Student: The target is the outer membrane lipoprotein carrier protein LolA, from Candidatus Pelagibacterales.

Target sequence: MKKLLIFFIMILTTTQVSASIKIKIIENLKSIKNINFNFEQNIKGEIENGNCIIEYPKKIYCKYNLANKKILVSDGSSLVVKTTSSYYLYPLDKTPLNLILDKNFLIKKIENLNERIIDNKFINFKFTENDNEINLFFDKKSYNLIGWQTKDIYQNLSITYLSSIKKNYQFNKKLFNIPQRN

Starting minibinder: DMTPDEIIEDLLHKMEKKGKKNRKSVFALVYAVEKFDKESDTSEEAYERALEFLKEKGYLSEDD

Structure prediction before any mutation:
């Protein structure tokens, strides 16, 4: 009796409930108010890189490592791409970034999708929304978003790779103010 | 006939043998296979179009 009870207790105490990879990804997304990351973006063979800060939902500031001082800014409604010589204003909801920057939308999509494990390193989700095809890639070890693929505003394939991810740090929220025209 | 996942695994293996498997090439492969699976009538067509895409992007060589 006591030895059998000890055996059952040992079995119960060694039984672990593991959350699925999808659940861990969702929990990580829920915990993120903001992220800072370095990016590399490939659009039609043109490579650009820089740094972005995202504050969920739908606010972003990116500074590109370009001589023309390219920045990309959204306040949640408008998206501006500005250089020293150009200024382009778009409604955010007419761009694929509208979906990427909507954490709650991404969580709801992921909940209804099966993850794909790629190379035993990456977790992939694919969906189409409003004729935008989107691929999301998460790191299997950290559960962080580490890349996405969208069409750009000119219908070219855009591939974005994230690195040096920092979560939930303090930053100057005025970065999300829509910059003035040139 | 190959499923999209089988095409992905085969092309991952080819990229690995050529020393071309990295995060960038893996993400490009997933996109290509899913795109061409949707656009193609057969898995053979999807495979060849994905292979051509990878060669065009420099993730595989033009020759065998």
């Amino acid at each position: 009796m006591k030895k059998l009870l000890i055996f059952f207790i040992m079995i119960l105490t060694t039984t672990q409930v593991s959350a699925s990879i999808k659940i861990k990804i969702i929990e990580n997304l829920k915990s993120i108010k903001n992220i800072n990351f370095n990016f590399e973006q490939n659009i039609k063979g043109e490579i650009e890189n820089g740094n972005c800060i995202i504050e969920y939902p739908k606010k972003i500031y990116c500074k590109y490592n370009l001589a023309n001082k390219k920045i990309l800014v959204s306040d949640g409604s408008s998206l501006v791409v500005k250089t020293t010589s150009s200024y382009y204003l778009y409604p955010l909801d007419k761009t694929p970034l509208n979906l990427i920057l909507d954490k709650n939308f991404l969580i709801k999509k992921i909940e209804n999708l099966n993850e794909r494990i790629i190379d035993n390193k990456f977790i992939n989700f694919k969906f189409t929304e409003n004729d935008n095809e989107i691929n999301l890639f998460f790191d299997k070890k950290s559960y962080n978003l580490i890349g996405w693929q969208t069409k750009d505003i000119y219908q070219n394939l855009s591939i974005t790779y994230l690195s040096s991810i920092k979560k939930n740090y303090q930053f100057n929220k005025k970065l999300f103010n829509i910059p003035q025209r040139n | 006939d190959m499923t999209p996942d089988e095409i992905i695994e085969d092309l991952l293996h080819k990229m690995e043998k050529k020393g071309k498997k990295n995060r960038k090439s893996v993400f490009a492969l997933v996109y290509a296979v899913e795109k061409f699976d949707k656009e193609s009538d057969t898995s053979e067509e999807a495979y060849e179009r994905a292979l051509e895409f990878l060669k065009e992007k420099g993730y595989l060589s033009e020759d065998d």

All structures and outcomes here come from computational predictions, not measurements.

Is the interaction with the target likely to be reinforced by Arg23Leu?

Tutor: No, it is predicted to be undermined. Arg23, in the binder's second helix, rests against target Phe122 and Tyr161 and hydrogen-bonds to the target backbone at Ile146 and Leu162. Leucine keeps both aromatic contacts but cannot make those bonds, which probably explains the loss.

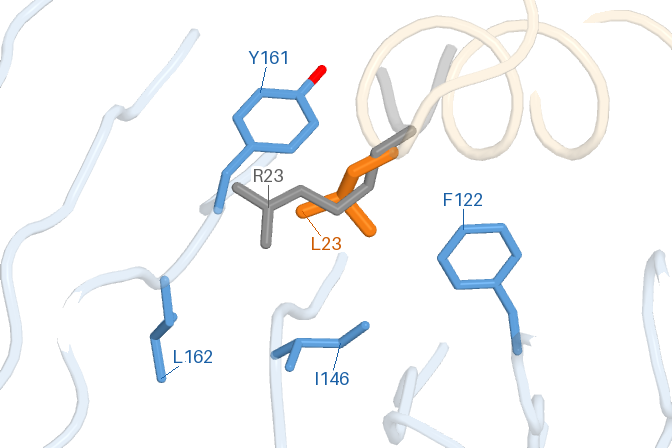
Arg23Leu near target Phe122, Ile146, Tyr161 and Leu162, with the old side chain gray, the new one orange and target residues blue. Each close-up shows one of several predicted models, with close polar atoms joined by dashes; the discussion ignores those that don't recur across predictions.

Student: How does Arg23Phe change binding?

Tutor: It erodes predicted binding. Phenylalanine also meets target Phe122 and Tyr161 without either backbone bond, so a ring seems no substitute for a hydrogen-bond donor.

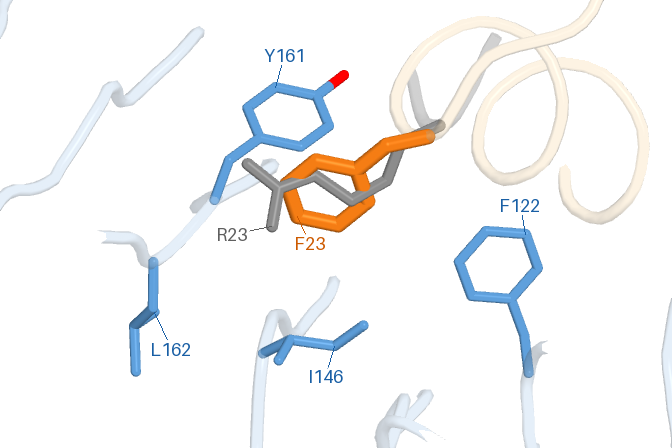
Arg23Phe beside target Phe122, Ile146, Tyr161 and Leu162.

Student: If the binder carried Arg23Lys + Lys38Leu, would binding get stronger?

Tutor: No, it is expected to weaken. Lys23 keeps the bond to target Leu162 but misses Ile146. Farther along helix 2, Leu38 gives up a salt bridge with target Glu133 and only grazes that residue and Lys151. Either edit could be responsible.

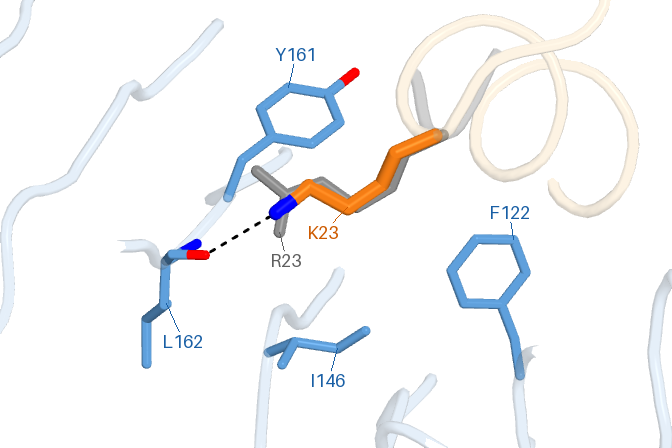
Arg23Lys beside target Phe122, Ile146, Tyr161 and Leu162.

Student: Is the Val30Thr mutant predicted to improve on the working design?

Tutor: No, it is a step backward. Both side chains reach from helix 2 to target Ile118 and Phe137. Threonine has a similar shape, but its hydroxyl is probably a poor match for these hydrophobic neighbors.

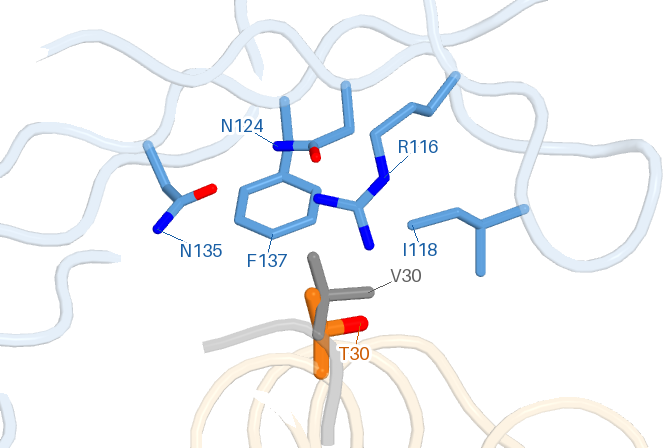
Val30Thr among target Ile118, Asn124, Asn135 and Phe137.

Student: Is Phe27Arg + Glu52Lys an upgrade?

Tutor: No, a large predicted downgrade. Phe27, in helix 2, nestles among target Phe122, Phe137, Ile146 and Tyr161, while Glu52, in helix 3, has no lasting contact with the target. A charge in that hydrophobic patch is a plausible cause, but the edits come together and the mutant cannot be placed reliably on the target.

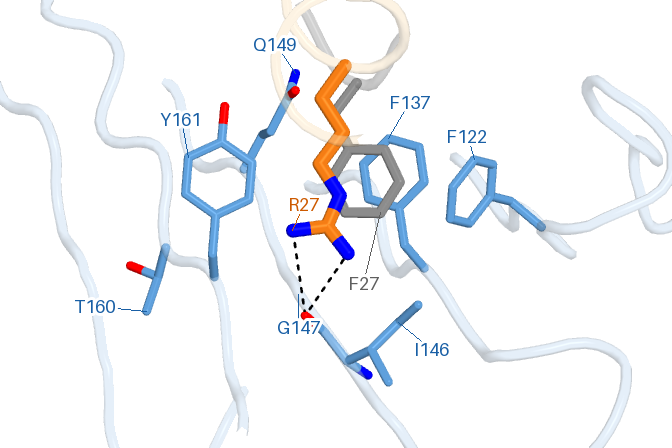
Phe27Arg with target Phe122, Phe137, Ile146 and Tyr161.

Student: Does Lys21Ala make it bind better?

Tutor: No, it is predicted to bind worse. Lys21, in a binder loop, lies against target Asp119 and forms a salt bridge with it. Short, uncharged alanine does neither, and binder Phe27, Val30 and Glu34 also lose some packing.

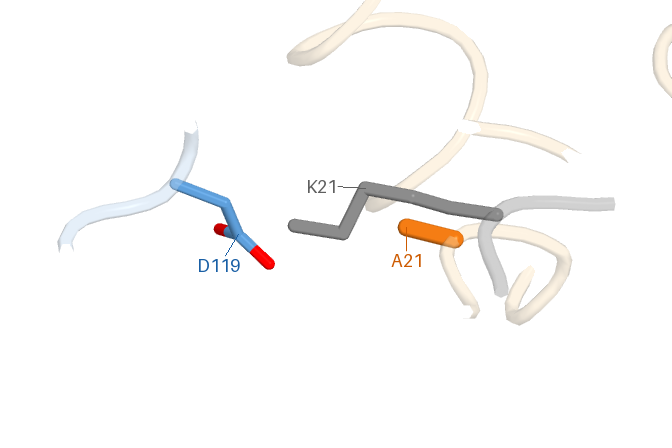
Lys21Ala opposite target Asp119.

Student: Is Tyr31Ile likely to reinforce the interaction?

Tutor: Yes, the prediction is that it is greatly reinforced, and this mutant becomes the working design. Tyr31, in helix 2, touches target Gln149 and Leu157. Isoleucine keeps Gln149 and trades Leu157 for Phe137 and Ile159. A compact, branched hydrophobic residue seems to fit these strands better, even though binder Arg23 loses its bond to target Ile146 and its contact with Tyr161.

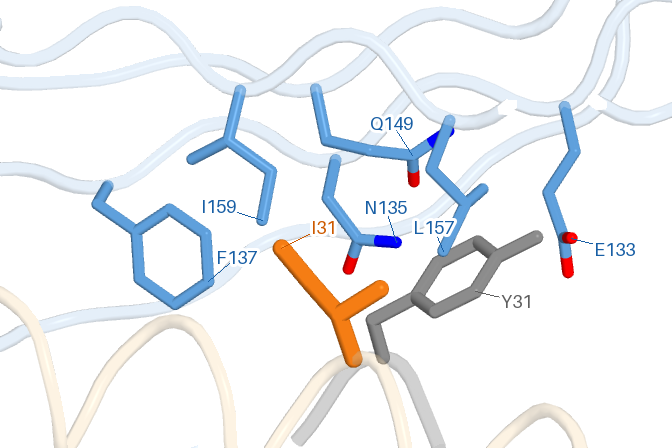
Tyr31Ile among target Phe137, Gln149, Leu157 and Ile159.

Student: Explain briefly how Phe27Leu + Ile31Trp changes binding.

Tutor: It sharply erodes modelled binding. Leu27 retains target Phe137 and Tyr161 but loses Phe122 and Ile146, while Trp31 exchanges target Phe137 for Leu157. Leucine may be too small and tryptophan too bulky, but their effects cannot be separated.

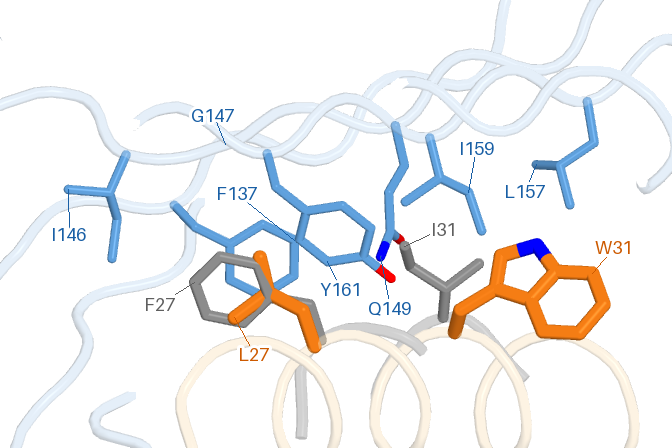
Phe27Leu + Ile31Trp with target Phe137, Ile146, Gln149, Leu157, Ile159 and Tyr161.

Student: With Phe27Tyr, would binding get stronger?

Tutor: No, it is expected to weaken greatly. The ring still meets target Phe122, Phe137 and Tyr161, but no longer Ile146, and binder Lys24 loses some contacts too. The patch probably has trouble accommodating the added hydroxyl.

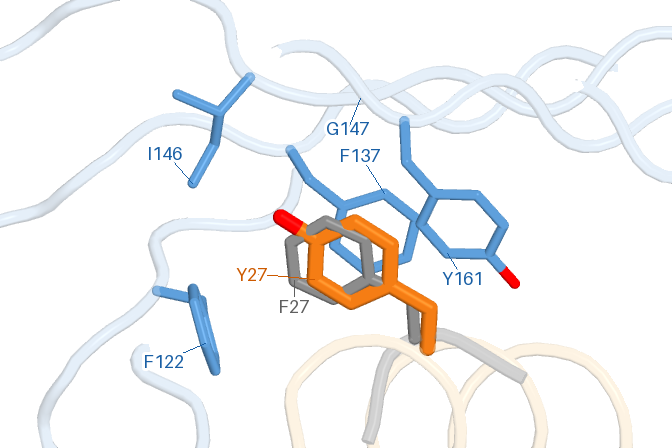
Phe27Tyr among target Phe122, Phe137, Ile146 and Tyr161.

Student: Is Phe27Glu predicted to be an improvement?

Tutor: No, a big step backward. Glutamate touches target Phe137 and Tyr161 but loses Phe122 and Ile146. It likely fills the site poorly, and burying its charge would be costly.

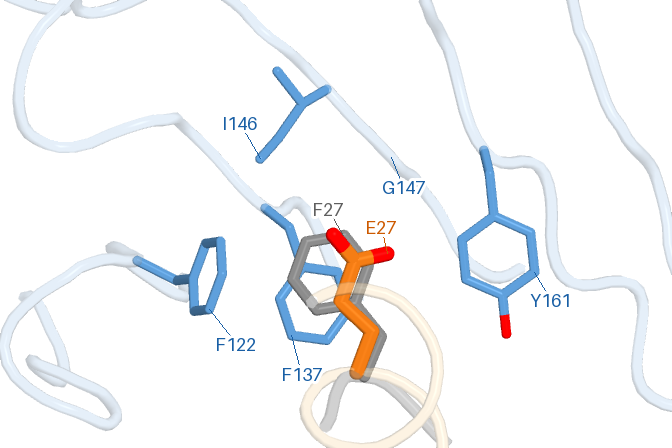
Phe27Glu among target Phe122, Phe137, Ile146 and Tyr161.

Student: Is Arg23Lys alone an upgrade?

Tutor: No, more of a predicted sidegrade, so arginine stays. In the working design, Arg23 touches target Phe122 and bonds to the Leu162 backbone, and lysine does both. That casts suspicion on Lys38Leu in the earlier pair, although arginine then also had the Ile146 bond to lose.

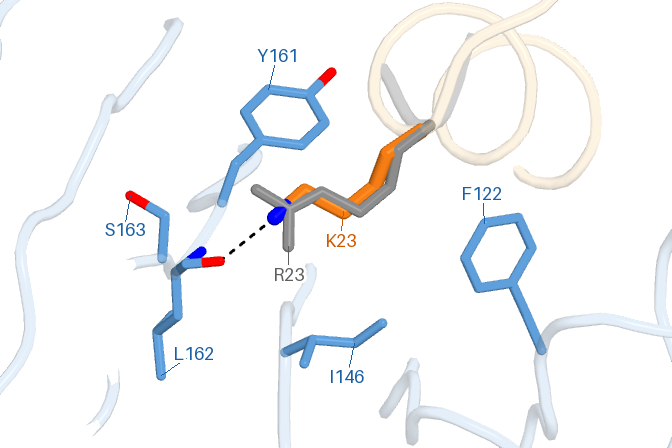
Arg23Lys near target Phe122, Ile146, Tyr161, Leu162 and Ser163.

Student: Does Val26Ile make it bind better?

Tutor: No, computed binding stays about the same, and valine remains. Val26, in helix 2, leans on target Phe122. The larger isoleucine also reaches target Asp119, but a nonpolar contact with an acidic residue apparently adds little.

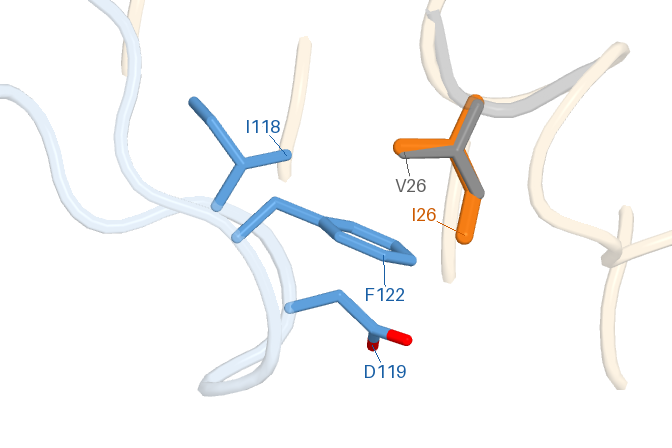
Val26Ile beside target Ile118, Asp119 and Phe122.

Student: Is Val30Ile likely to reinforce the interaction?

Tutor: No, it is predicted to undermine it. Isoleucine touches target Ile118 and Phe137 as valine does, while binder Leu12 loses contact with target Asp119. The contacts offer no clear explanation, though the extra carbon may crowd a snug site.

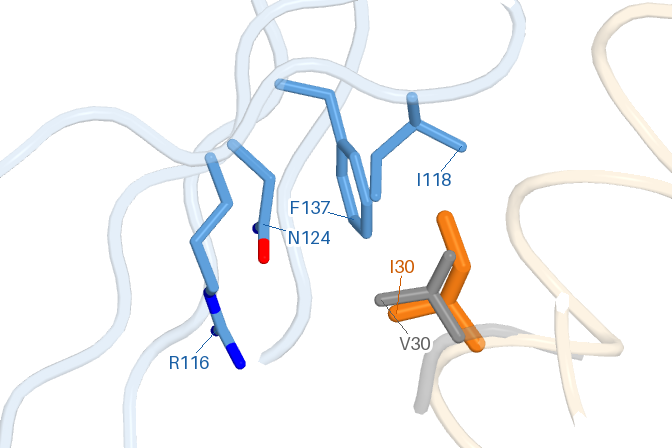
Val30Ile among target Arg116, Ile118, Asn124 and Phe137.

Student: How does Glu34Asp change binding?

Tutor: It boosts predicted binding and joins Ile31 in the working design. At this helix 2 position, either acid forms salt bridges with target Arg116 and Lys126, so the contacts do not explain the gain. Perhaps the shorter side chain gives up less freedom on pairing.

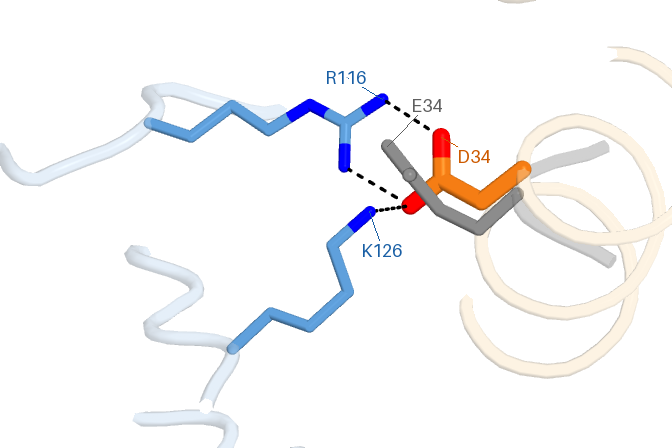
Glu34Asp facing target Arg116 and Lys126.

Student: If the binder carried Lys24Met, would binding get stronger?

Tutor: No, it is expected to stay about the same, so lysine is kept. Both residues extend from helix 2 along target Glu40 and Tyr161. Methionine loses the Glu40 salt bridge, while its backbone gains a hydrogen bond to Tyr161. The charge seems dispensable here.

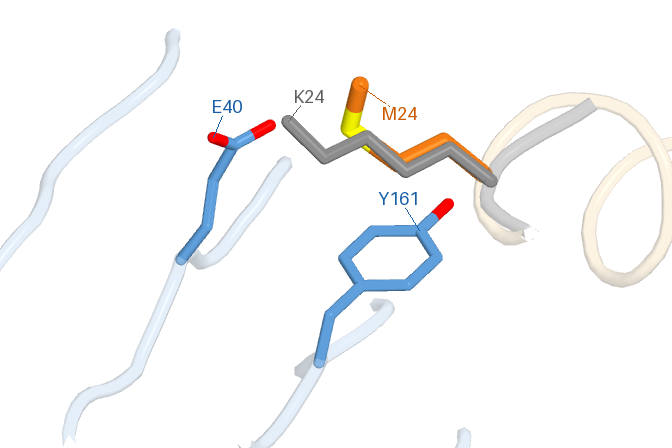
Lys24Met beside target Glu40 and Tyr161.

Student: Is Leu12Ile + Ala28Glu predicted to improve on the working design?

Tutor: Yes, it is an improvement, and both edits are kept. In helix 1, Ile12 touches target Asp119 as leucine does. In helix 2, Ala28 has no stable target partner, and Glu28 only brushes target Asn42, Ile159 and Tyr161. Binder Arg23 regains its bond to target Ile146, which may help, but neither edit can be credited alone.

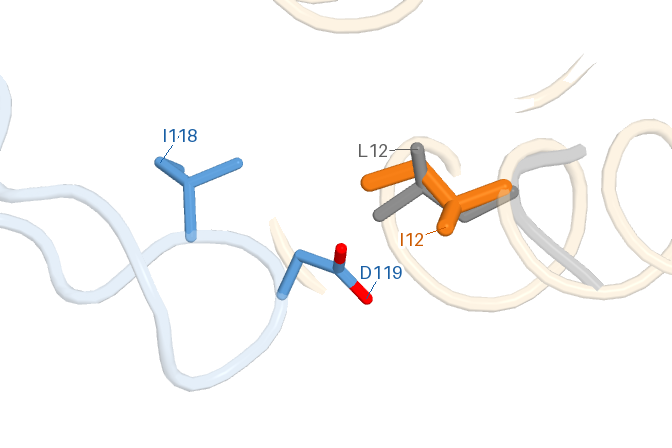
Leu12Ile near target Ile118 and Asp119.

Student: Which design ranks best overall?

Tutor: The one carrying Leu12Ile + Ala28Glu + Tyr31Ile + Glu34Asp. It is predicted to bind far better than the starting design, and its interface is modelled with confidence.

Its sequence: DMTPDEIIEDLIHKMEKKGKKNRKSVFELVIAVDKFDKESDTSEEAYERALEFLKEKGYLSEDD

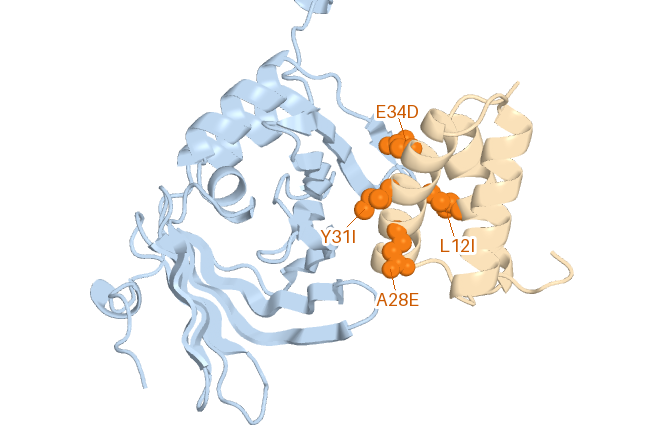
The whole final complex, with the target pale blue, the binder pale orange and side chains that differ from the start as orange spheres.

Student: What does this target want from a binder?

Tutor: The predictions favor a helix that lays closely fitted hydrophobic side chains across the target's strands. Binder Phe27 sits among target Phe122, Phe137, Ile146 and Tyr161. Binder Val30 meets target Ile118 and Phe137, and binder Ile31 meets target Phe137, Gln149 and Ile159.

Around that core, they favor polar partners: arginine or lysine at 23 to bond with the target's Leu162 backbone, lysine at 21 for target Asp119, and aspartate over glutamate at 34 for target Arg116 and Lys126. Binder Lys38 may help through target Glu133, and binder Ile12 and Glu28 are supported only as a pair. Binder positions 24 and 26 tolerate methionine and isoleucine, respectively.

On the binder, the predictions argue against a hydroxyl or charge at 27, a polar or larger residue at 30, a purely hydrophobic one at 23, and probably bulky aromatics at 31.